Designing a minibinder for a bacterial YhcG N-terminal domain-containing protein

Target sequence: MTSLAHSFTEIASLIQQSRNNALRAVNAELVNLYWNVGAYISQKLQHSEWGDKTVSELAKYLKQNEPDLKGFDRRGLYRMVQFYETYVLEEFVSPLVSQIEQQQGKEIVSPVVTQLENQPETQIVSPVPRQFVPMDIRQTILGKVSWTNHLIIFTRCKMDVEREFYLRMSIKENYSV

Starting binder sequence: NDEEDELLESEFRDPRYTAGATDEEDEEDAQAEIQMAEEELAKVDPDSPEAIALREFIEKLKAEVEFLRRRMARQ

The two are predicted to dock like this:
């Protein structure tokens, strides 16, 4: 008793692991999308290119042209801005700081070229407008937490230490036995 | 009164991320957020810690909706 029962346990475990990996990948993509939408809007607002009514106009445009999108109303867009602005300067989750540290670990080879590729001049468009450069947060702790859990954390927590704690607990619960 | 409304608004809302919205727009959008959270709640084990957190979140959103409705009724 029994190699067959052991084999069934092995394949069931493989199926579950593969399914969980797919769900995590989808979550990471969605959270990364929301980060970059929030970052884009935050940049436009900070540089005074957009006013408060512009975000509402974007929400109306998306509802008219992409009616199947959920969560892109004015409140949802501002949740994405809040998400970006809350975490962009935190070292434990900052994609820019993490990318710089990885690049500096390889810096003897070509440190200037790597940093220049992250500069706004990578686009051939106009040299005057600042071009948005998407970030990749999929491999950070942020990409491992569902969007609804991020919203829960925003409404529950007012301090950075509390948010980090709940982010880590959310990941731990998703890995429960 | 305006001071009491400001205190209640700070409890439910961050003015950095709610500026420029009418109460009607905010209520409509908050109702959509409640629906999203209720759909997530239906997918999880009702006895799980995640379900507990979702129910608490939903109740807080419903309280915000009620605050907005009462403020609109006073206008």
């Amino acid at each position: 008793m029994t190699s067959l029962a052991h084999s069934f346990t092995e394949i069931a475990s493989l199926i579950q692991q593969s399914r969980n990996n797919a769900l995590r990948a989808v979550n990471a993509e969605l959270v990364n999308l929301y980060w970059n939408v929030g970052a884009y809007i935050s940049q436009k607002l900070q540089h005074s290119e957009w006013g408060d009514k512009t975000v509402s106009e974007l929400a109306k445009y998306l509802k008219q042209n992409e009616p199947d999108l959920k969560g892109f109303d004015r409140r949802g867009l501002y949740r994405m801005v809040q998400f970006y602005e809350t975490y962009v300067l935190e070292e434990f989750v900052s994609p820019l700081v993490s990318q710089i540290e990885q690049q500096q670990g390889k810096e003897i080879v070509s440190p200037v070229v790597t940093q220049l590729e992250n500069q706004p001049e990578t686009q051939i468009v106009s040299p005057v407008p600042r071009q948005f450069v998407p970030m990749d947060i999929r491999q950070t702790i942020l990409g491992k937490v569902s969007w609804t859990n991020h919203l829960i954390i925003f409404t529950r927590c007012k301090m950075d230490v509390e948010r980090e704690f709940y982010l880590r607990m959310s990941i731990k619960e998703n890995y429960s036995v | 009164n305006d001071e009491e409304d400001e205190l209640l608004e700070s409890e439910f809302r961050d003015p950095r991320y709610t500026a420029g919205a009418t109460d009607e727009e905010d209520e409509e959008d908050a109702q959509a957020e409640i629906q999203m959270a209720e759909e997530e709640l239906a997918k999880v084990d009702p006895d799980s810690p995640e379900a507990i957190a979702l129910r608490e979140f939903i109740e807080k959103l419903k309280a915000e909706v009620e605050f907005l409705r009462r403020r609109m009724a006073r206008q």

All structures and binding effects here are computed predictions, and none was measured experimentally.

1. The starting binder is the first parent sequence. Its Ser10 has no steady contact, Glu56 forms a salt bridge with target Arg156, and Leu61 grazes target Arg75 and Arg79. Would the p.Ser10Trp/p.Glu56Tyr/p.Leu61Tyr variant be preferred for engaging the target? No, the parent is predicted to bind better. The new rings all reach the target, but the pose shifts and the salt bridges from binder positions 33 and 56 disappear, perhaps outweighing the gains.

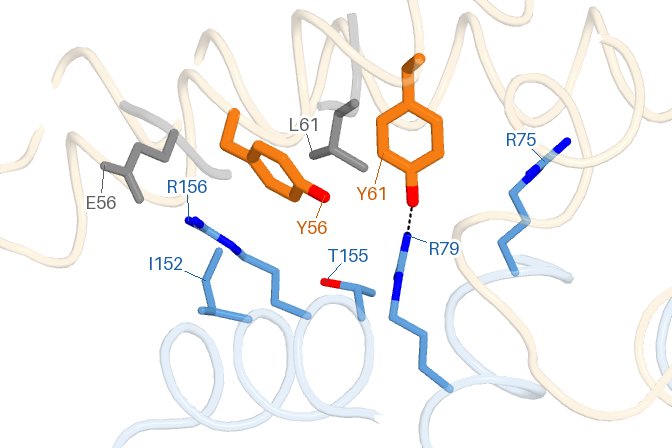
Replacements p.Glu56Tyr/p.Leu61Tyr near target Arg75, Arg79 and Arg156, with old side chains gray, new ones orange and target residues blue. Dashes in these pictures mark polar contacts in a single prediction; the text counts only contacts that most of the models share.

2. Binder Tyr17 lies against target Tyr78, Val81 and Gln82 and hydrogen-bonds to target Glu85, which binder Arg16 brushes. Binder Glu56 pairs with target Arg156. Will p.Arg16Asn/p.Tyr17Trp/p.Glu56Tyr let the binder engage more strongly? No, far less strongly, by prediction. No reliable complex emerges to explain this, though tryptophan lacks tyrosine's hydroxyl and two charges are gone.

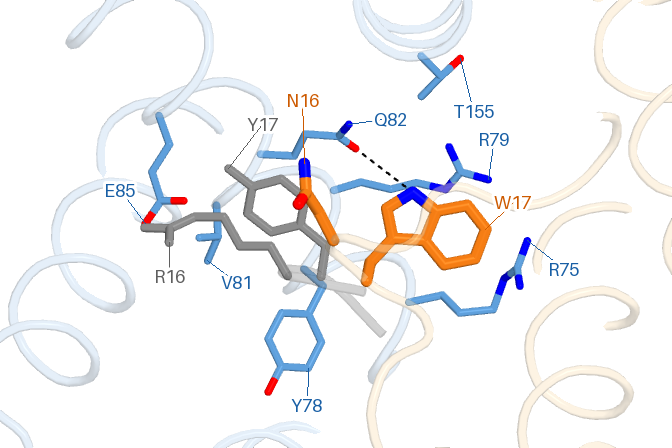
Replacements p.Arg16Asn/p.Tyr17Trp near target Tyr78, Val81, Gln82 and Glu85.

3. Binder Glu33 bridges target Arg75 and Arg79 and touches target Leu151, while binder Phe57 rests on target Leu151, Ile152 and Thr155. Does p.Glu33Tyr/p.Phe57Leu strengthen, weaken or preserve binding? It weakens it greatly, by this estimate. The binder's placement becomes uncertain. Removing an acid beside two arginines is a plausible cause, but the replacements cannot be separated.

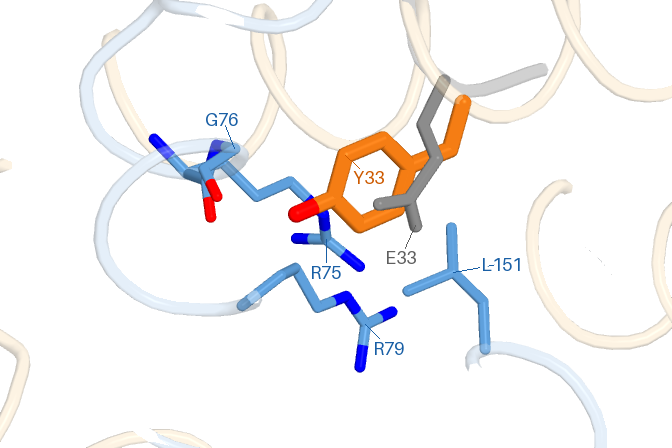
Replacement p.Glu33Tyr, overlaid on the parent's pose, near target Arg75, Arg79 and Leu151.

4. Binder Glu25 skims target Ser56, and binder Glu64 pairs with target Arg75. Would p.Glu25Ser/p.Glu64Lys be preferred over the parent sequence? No, the parent's predicted binding is much better. Binder Ser25 has no lasting contact, and Lys64 puts a positive charge beside target Arg75, probably turning attraction into repulsion.

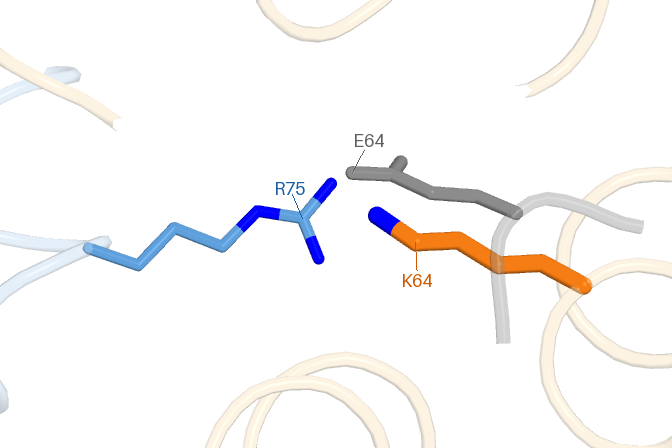
Replacement p.Glu64Lys beside target Arg75.

5. Binder Arg16 and Thr18 lightly touch target Glu85 and Arg74, respectively, and binder Glu59 has no steady partner. Will p.Arg16Lys/p.Thr18Met/p.Glu59Ala give stronger engagement? No, it is predicted to be about as strong, so the parent sequence stays. Binder Lys16 keeps the positive charge and pairs with target Glu85, while the other two positions remain peripheral, which may explain the tolerance.

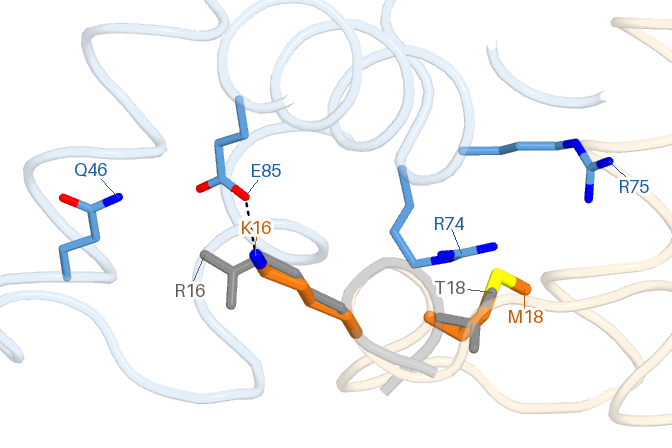
Replacements p.Arg16Lys/p.Thr18Met near target Arg74, Arg75 and Glu85.

6. Binder Ala30 sits against target Arg75, and binder Phe57 covers target Leu151, Ile152 and Thr155. What is the best estimate of how p.Ala30Leu/p.Phe57Arg affects binding? It is predicted to weaken it sharply. No dependable pose is found. Leucine may crowd its site, or arginine may suit a nonpolar patch flanked by positive charges poorly.

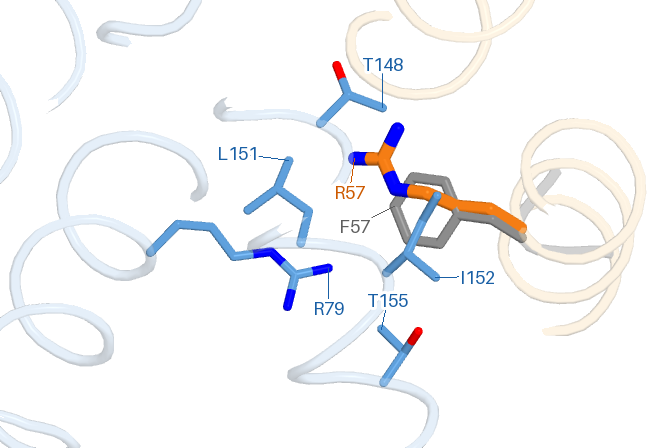
Replacement p.Phe57Arg, overlaid on the parent's pose, near target Arg79, Leu151, Ile152 and Thr155.

7. Binder Glu39 makes no steady contact, Phe57 lies on the patch around target Ile152, and Leu61 grazes target Arg75 and Arg79. Would the p.Glu39Asp/p.Phe57Trp/p.Leu61Phe variant be preferred? No, the parent is expected to bind far better. Again the complex cannot be modelled confidently. Two enlarged side chains a helical turn apart may be too bulky.

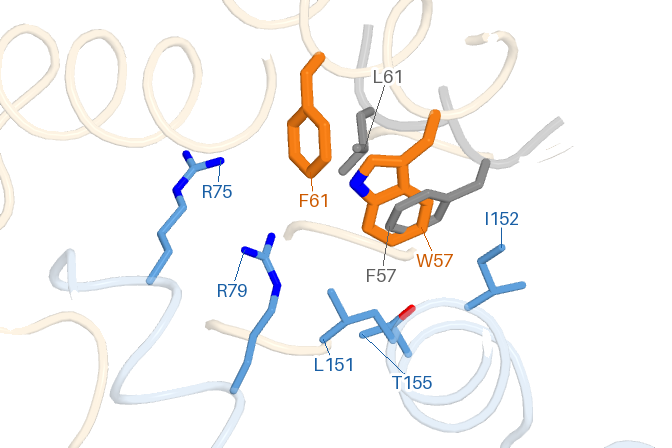
Replacements p.Phe57Trp/p.Leu61Phe near target Arg75, Arg79, Leu151 and Ile152.

8. Binder Tyr17 lies along target Tyr78 and hydrogen-bonds to target Glu85. Binder Met36 brushes target Thr148 and Leu151, and binder Pro49 brushes target Glu173. Will p.Tyr17Phe/p.Met36Phe/p.Pro49Arg tighten binding? No, the prediction is weaker binding. Binder Arg49 gains a salt bridge to target Glu173, but Phe17, lacking a hydroxyl, loses the bond to target Glu85. That loss, with looser packing by binder Glu33, may tip the balance.

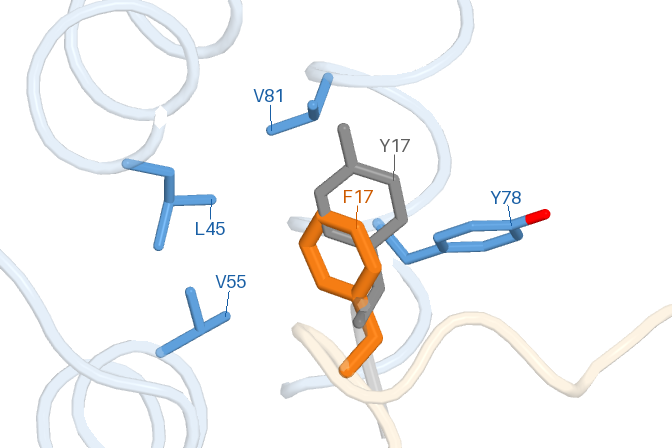
Replacement p.Tyr17Phe near target Val55, Tyr78 and Val81, with the old binder overlaid on the new pose.

9. Binder Ala21 is just within reach of target Arg74, Ala30 touches target Arg75, and Ala53 skims target Ile152 and Arg156. Does p.Ala21Asp/p.Ala30Val/p.Ala53Phe strengthen, weaken or preserve binding? It preserves it, by this estimate, and the parent sequence is retained. Binder Asp21 bonds to target Ser56 and Arg74, Val30 still touches target Arg75, and Phe53 reaches target Tyr166. The contacts do not explain why these additions bring no gain.

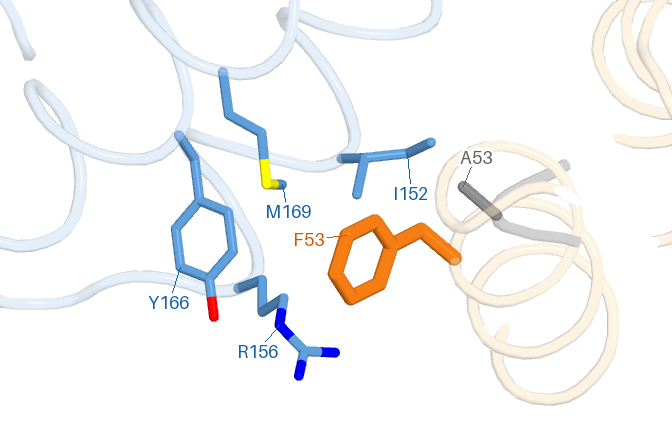
Replacement p.Ala53Phe near target Ile152, Arg156 and Tyr166.

10. Binder Asn1 has no steady contact. Binder Asp29 hydrogen-bonds to the backbone of target Arg75 but also presses against target Asp73. Would p.Asn1Ser/p.Asp29Gly be preferred over the parent sequence? Yes, it is predicted to bind better and becomes the new parent. Binder Ser1 remains unengaged and Gly29 hardly touches the target, while binder Glu25 now bonds to target Ser56 and Arg74. Relief of repulsion between the two aspartates is the likeliest reason, although neither replacement is tried alone.

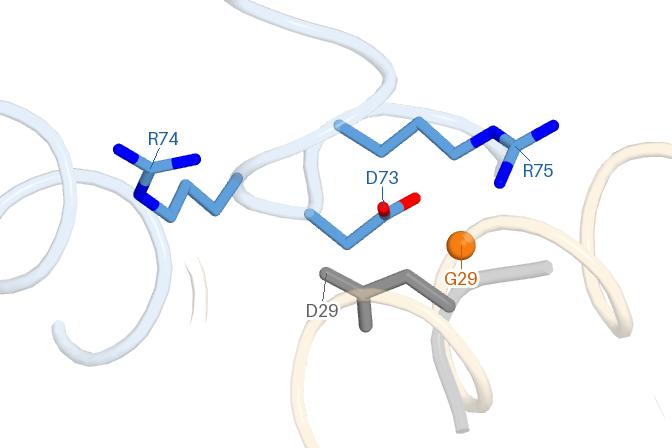
Replacement p.Asp29Gly near target Asp73, Arg74 and Arg75.

11. Binder Glu33 bridges target Arg75 and Arg79 and touches target Leu151. Binder Ala53 grazes target Ile152 and Arg156, and binder Glu64 pairs with target Arg75. Will p.Glu33Asp/p.Ala53Ile/p.Glu64Lys let the binder engage more strongly? No, less strongly, as modelled. Binder Ile53 settles on target Ile152, but the shorter Asp33 keeps only its bridge to target Arg75, which binder Lys64 again faces. Lost reach and repulsion could both contribute.

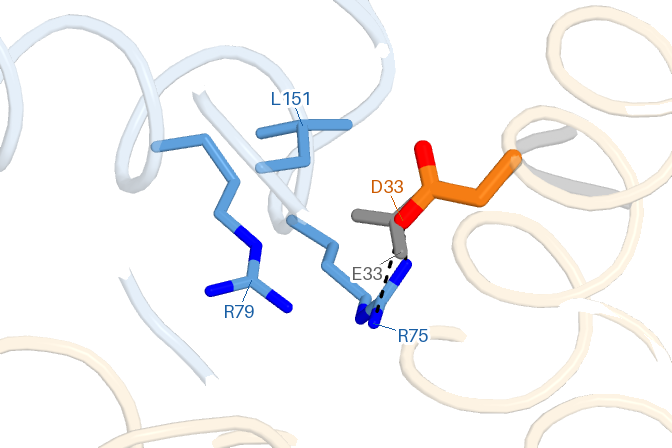
Replacement p.Glu33Asp near target Arg75, Arg79 and Leu151.

12. Binder Glu11 brushes target Thr155, Ala21 rests on target Arg74, and Glu40 hydrogen-bonds to target Ser146. Does p.Glu11Leu/p.Ala21Val/p.Glu40Gln strengthen, weaken or preserve binding? It weakens it greatly, by this estimate. Binder Leu11 loses touch, Val21 stays on target Arg74, and Gln40 adds hydrogen bonds to target Thr148 and Asn149. These contacts hardly account for the drop, though losing two acids may matter against so basic a surface.

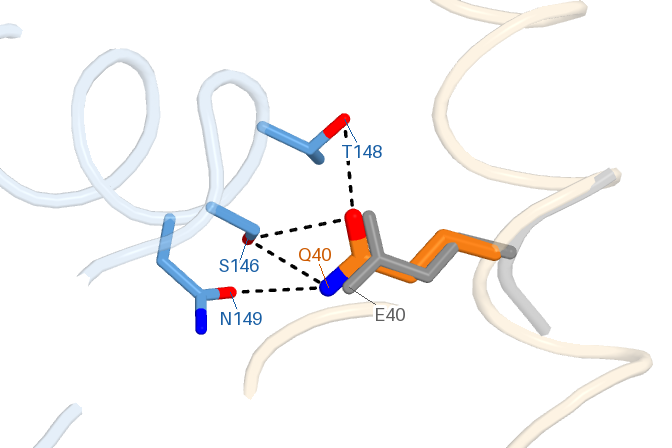
Replacement p.Glu40Gln near target Ser146, Thr148 and Asn149.

13. The backbone of binder Ala19 hydrogen-bonds to target Arg74. Binder Phe57 now lies on target Thr148, Leu151 and Ile152, and binder Glu64 pairs with target Arg75. Would p.Ala19Lys/p.Phe57Gln/p.Glu64Leu be preferred? Yes, its computed binding is better, and it becomes the parent sequence. Binder Lys19 keeps the backbone bond, Gln57 touches only target Ile152, and Leu64 just grazes target Arg75. Elsewhere, binder Arg13, Met36 and Glu40 make new contacts, so the gain may come from a resettled interface. Apparently neither the ring at 57 nor the acid at 64 is essential.

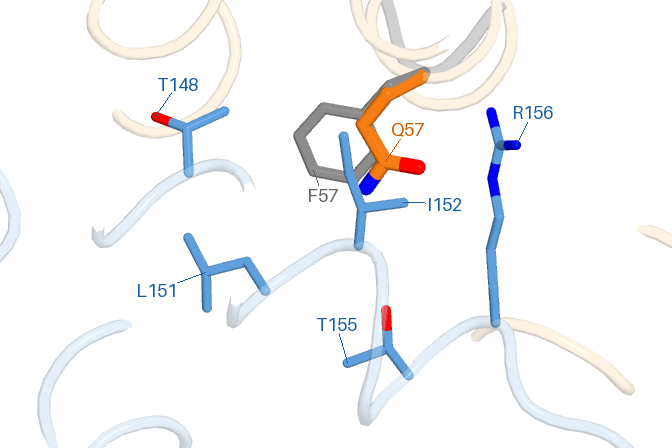
Replacement p.Phe57Gln near target Thr148, Leu151 and Ile152.

14. Binder Glu11 now bridges target Arg75 and Arg79, Glu50 sits near the like-charged target Glu173, and Gln57 touches target Ile152. Will p.Glu11Leu/p.Glu50Gln/p.Gln57His give stronger engagement? No, it is predicted to be weaker. Binder Gln50 removes the charge conflict and His57 still meets target Ile152, but Leu11 cannot form salt bridges, which probably costs more than is gained.

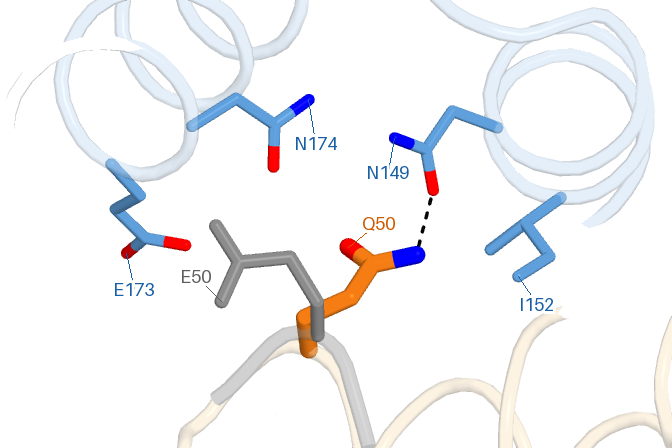
Replacement p.Glu50Gln near target Asn149 and Glu173.

15. Binder Tyr17 spans target Tyr78, Val81, Gln82 and Glu85, hydrogen-bonding to the last, and binder Lys60 lies near target Arg156. Does p.Tyr17Gln/p.Lys60His strengthen, weaken or preserve binding? It weakens it substantially, by this estimate. Binder His60 rests against target Arg156, but of those four partners Gln17 keeps only target Tyr78, and binder Ala21 and Glu25 let go of target Arg74. The tyrosine may therefore help position this whole stretch.

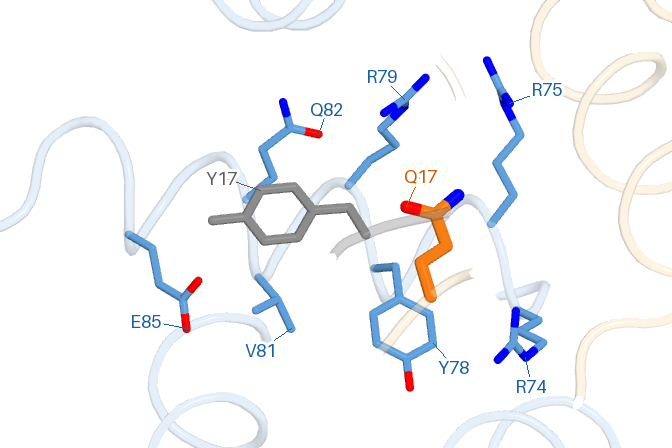
Replacement p.Tyr17Gln near target Arg74, Tyr78, Val81, Gln82 and Glu85.

The best design is variant 13, carrying p.Asn1Ser/p.Ala19Lys/p.Asp29Gly/p.Phe57Gln/p.Glu64Leu. It has a confidently modelled interface and is predicted to bind far better than the starting binder.

Final binder sequence: SDEEDELLESEFRDPRYTKGATDEEDEEGAQAEIQMAEEELAKVDPDSPEAIALREQIEKLKALVEFLRRRMARQ

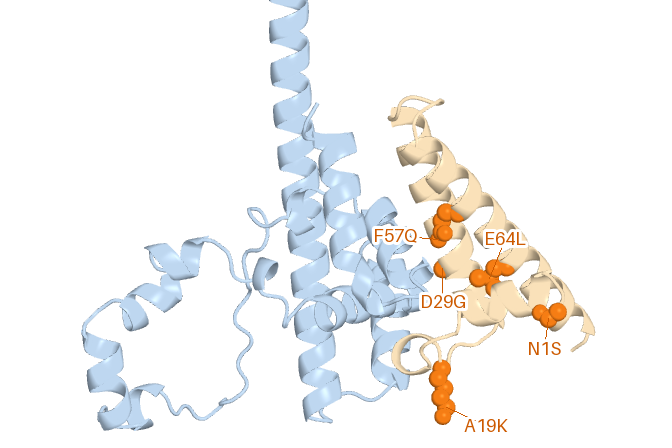
The final complex, with the target pale blue, the binder pale orange and side chains that differ from the start as orange spheres.

The predictions favor a binder that meets this target's basic residues with well-placed glutamates. Binder Glu11 pairs with target Arg75 and Arg79, Glu33 with target Arg75, Glu25 with target Arg74, Glu28 with target Lys63, Glu39 with target Lys70, and Glu56 with target Arg156. They also favor tyrosine at binder position 17, offering a ring for target Tyr78 and Val81 and a hydroxyl for target Glu85, with a basic neighbor at 16. Binder Met36 and Leu54 add nonpolar contact with target Trp147 and Thr148, respectively, and glutamine at 57 suffices against target Ile152.

The same predictions argue against an acid at binder position 29 beside target Asp73, lysine at 64 beside target Arg75, and aromatic rings at 56 or 61. Every variant that replaces binder Glu11, Tyr17 or Glu33 also fares worse. Because replacements always come in groups, these preferences are inferences, firmest where they recur.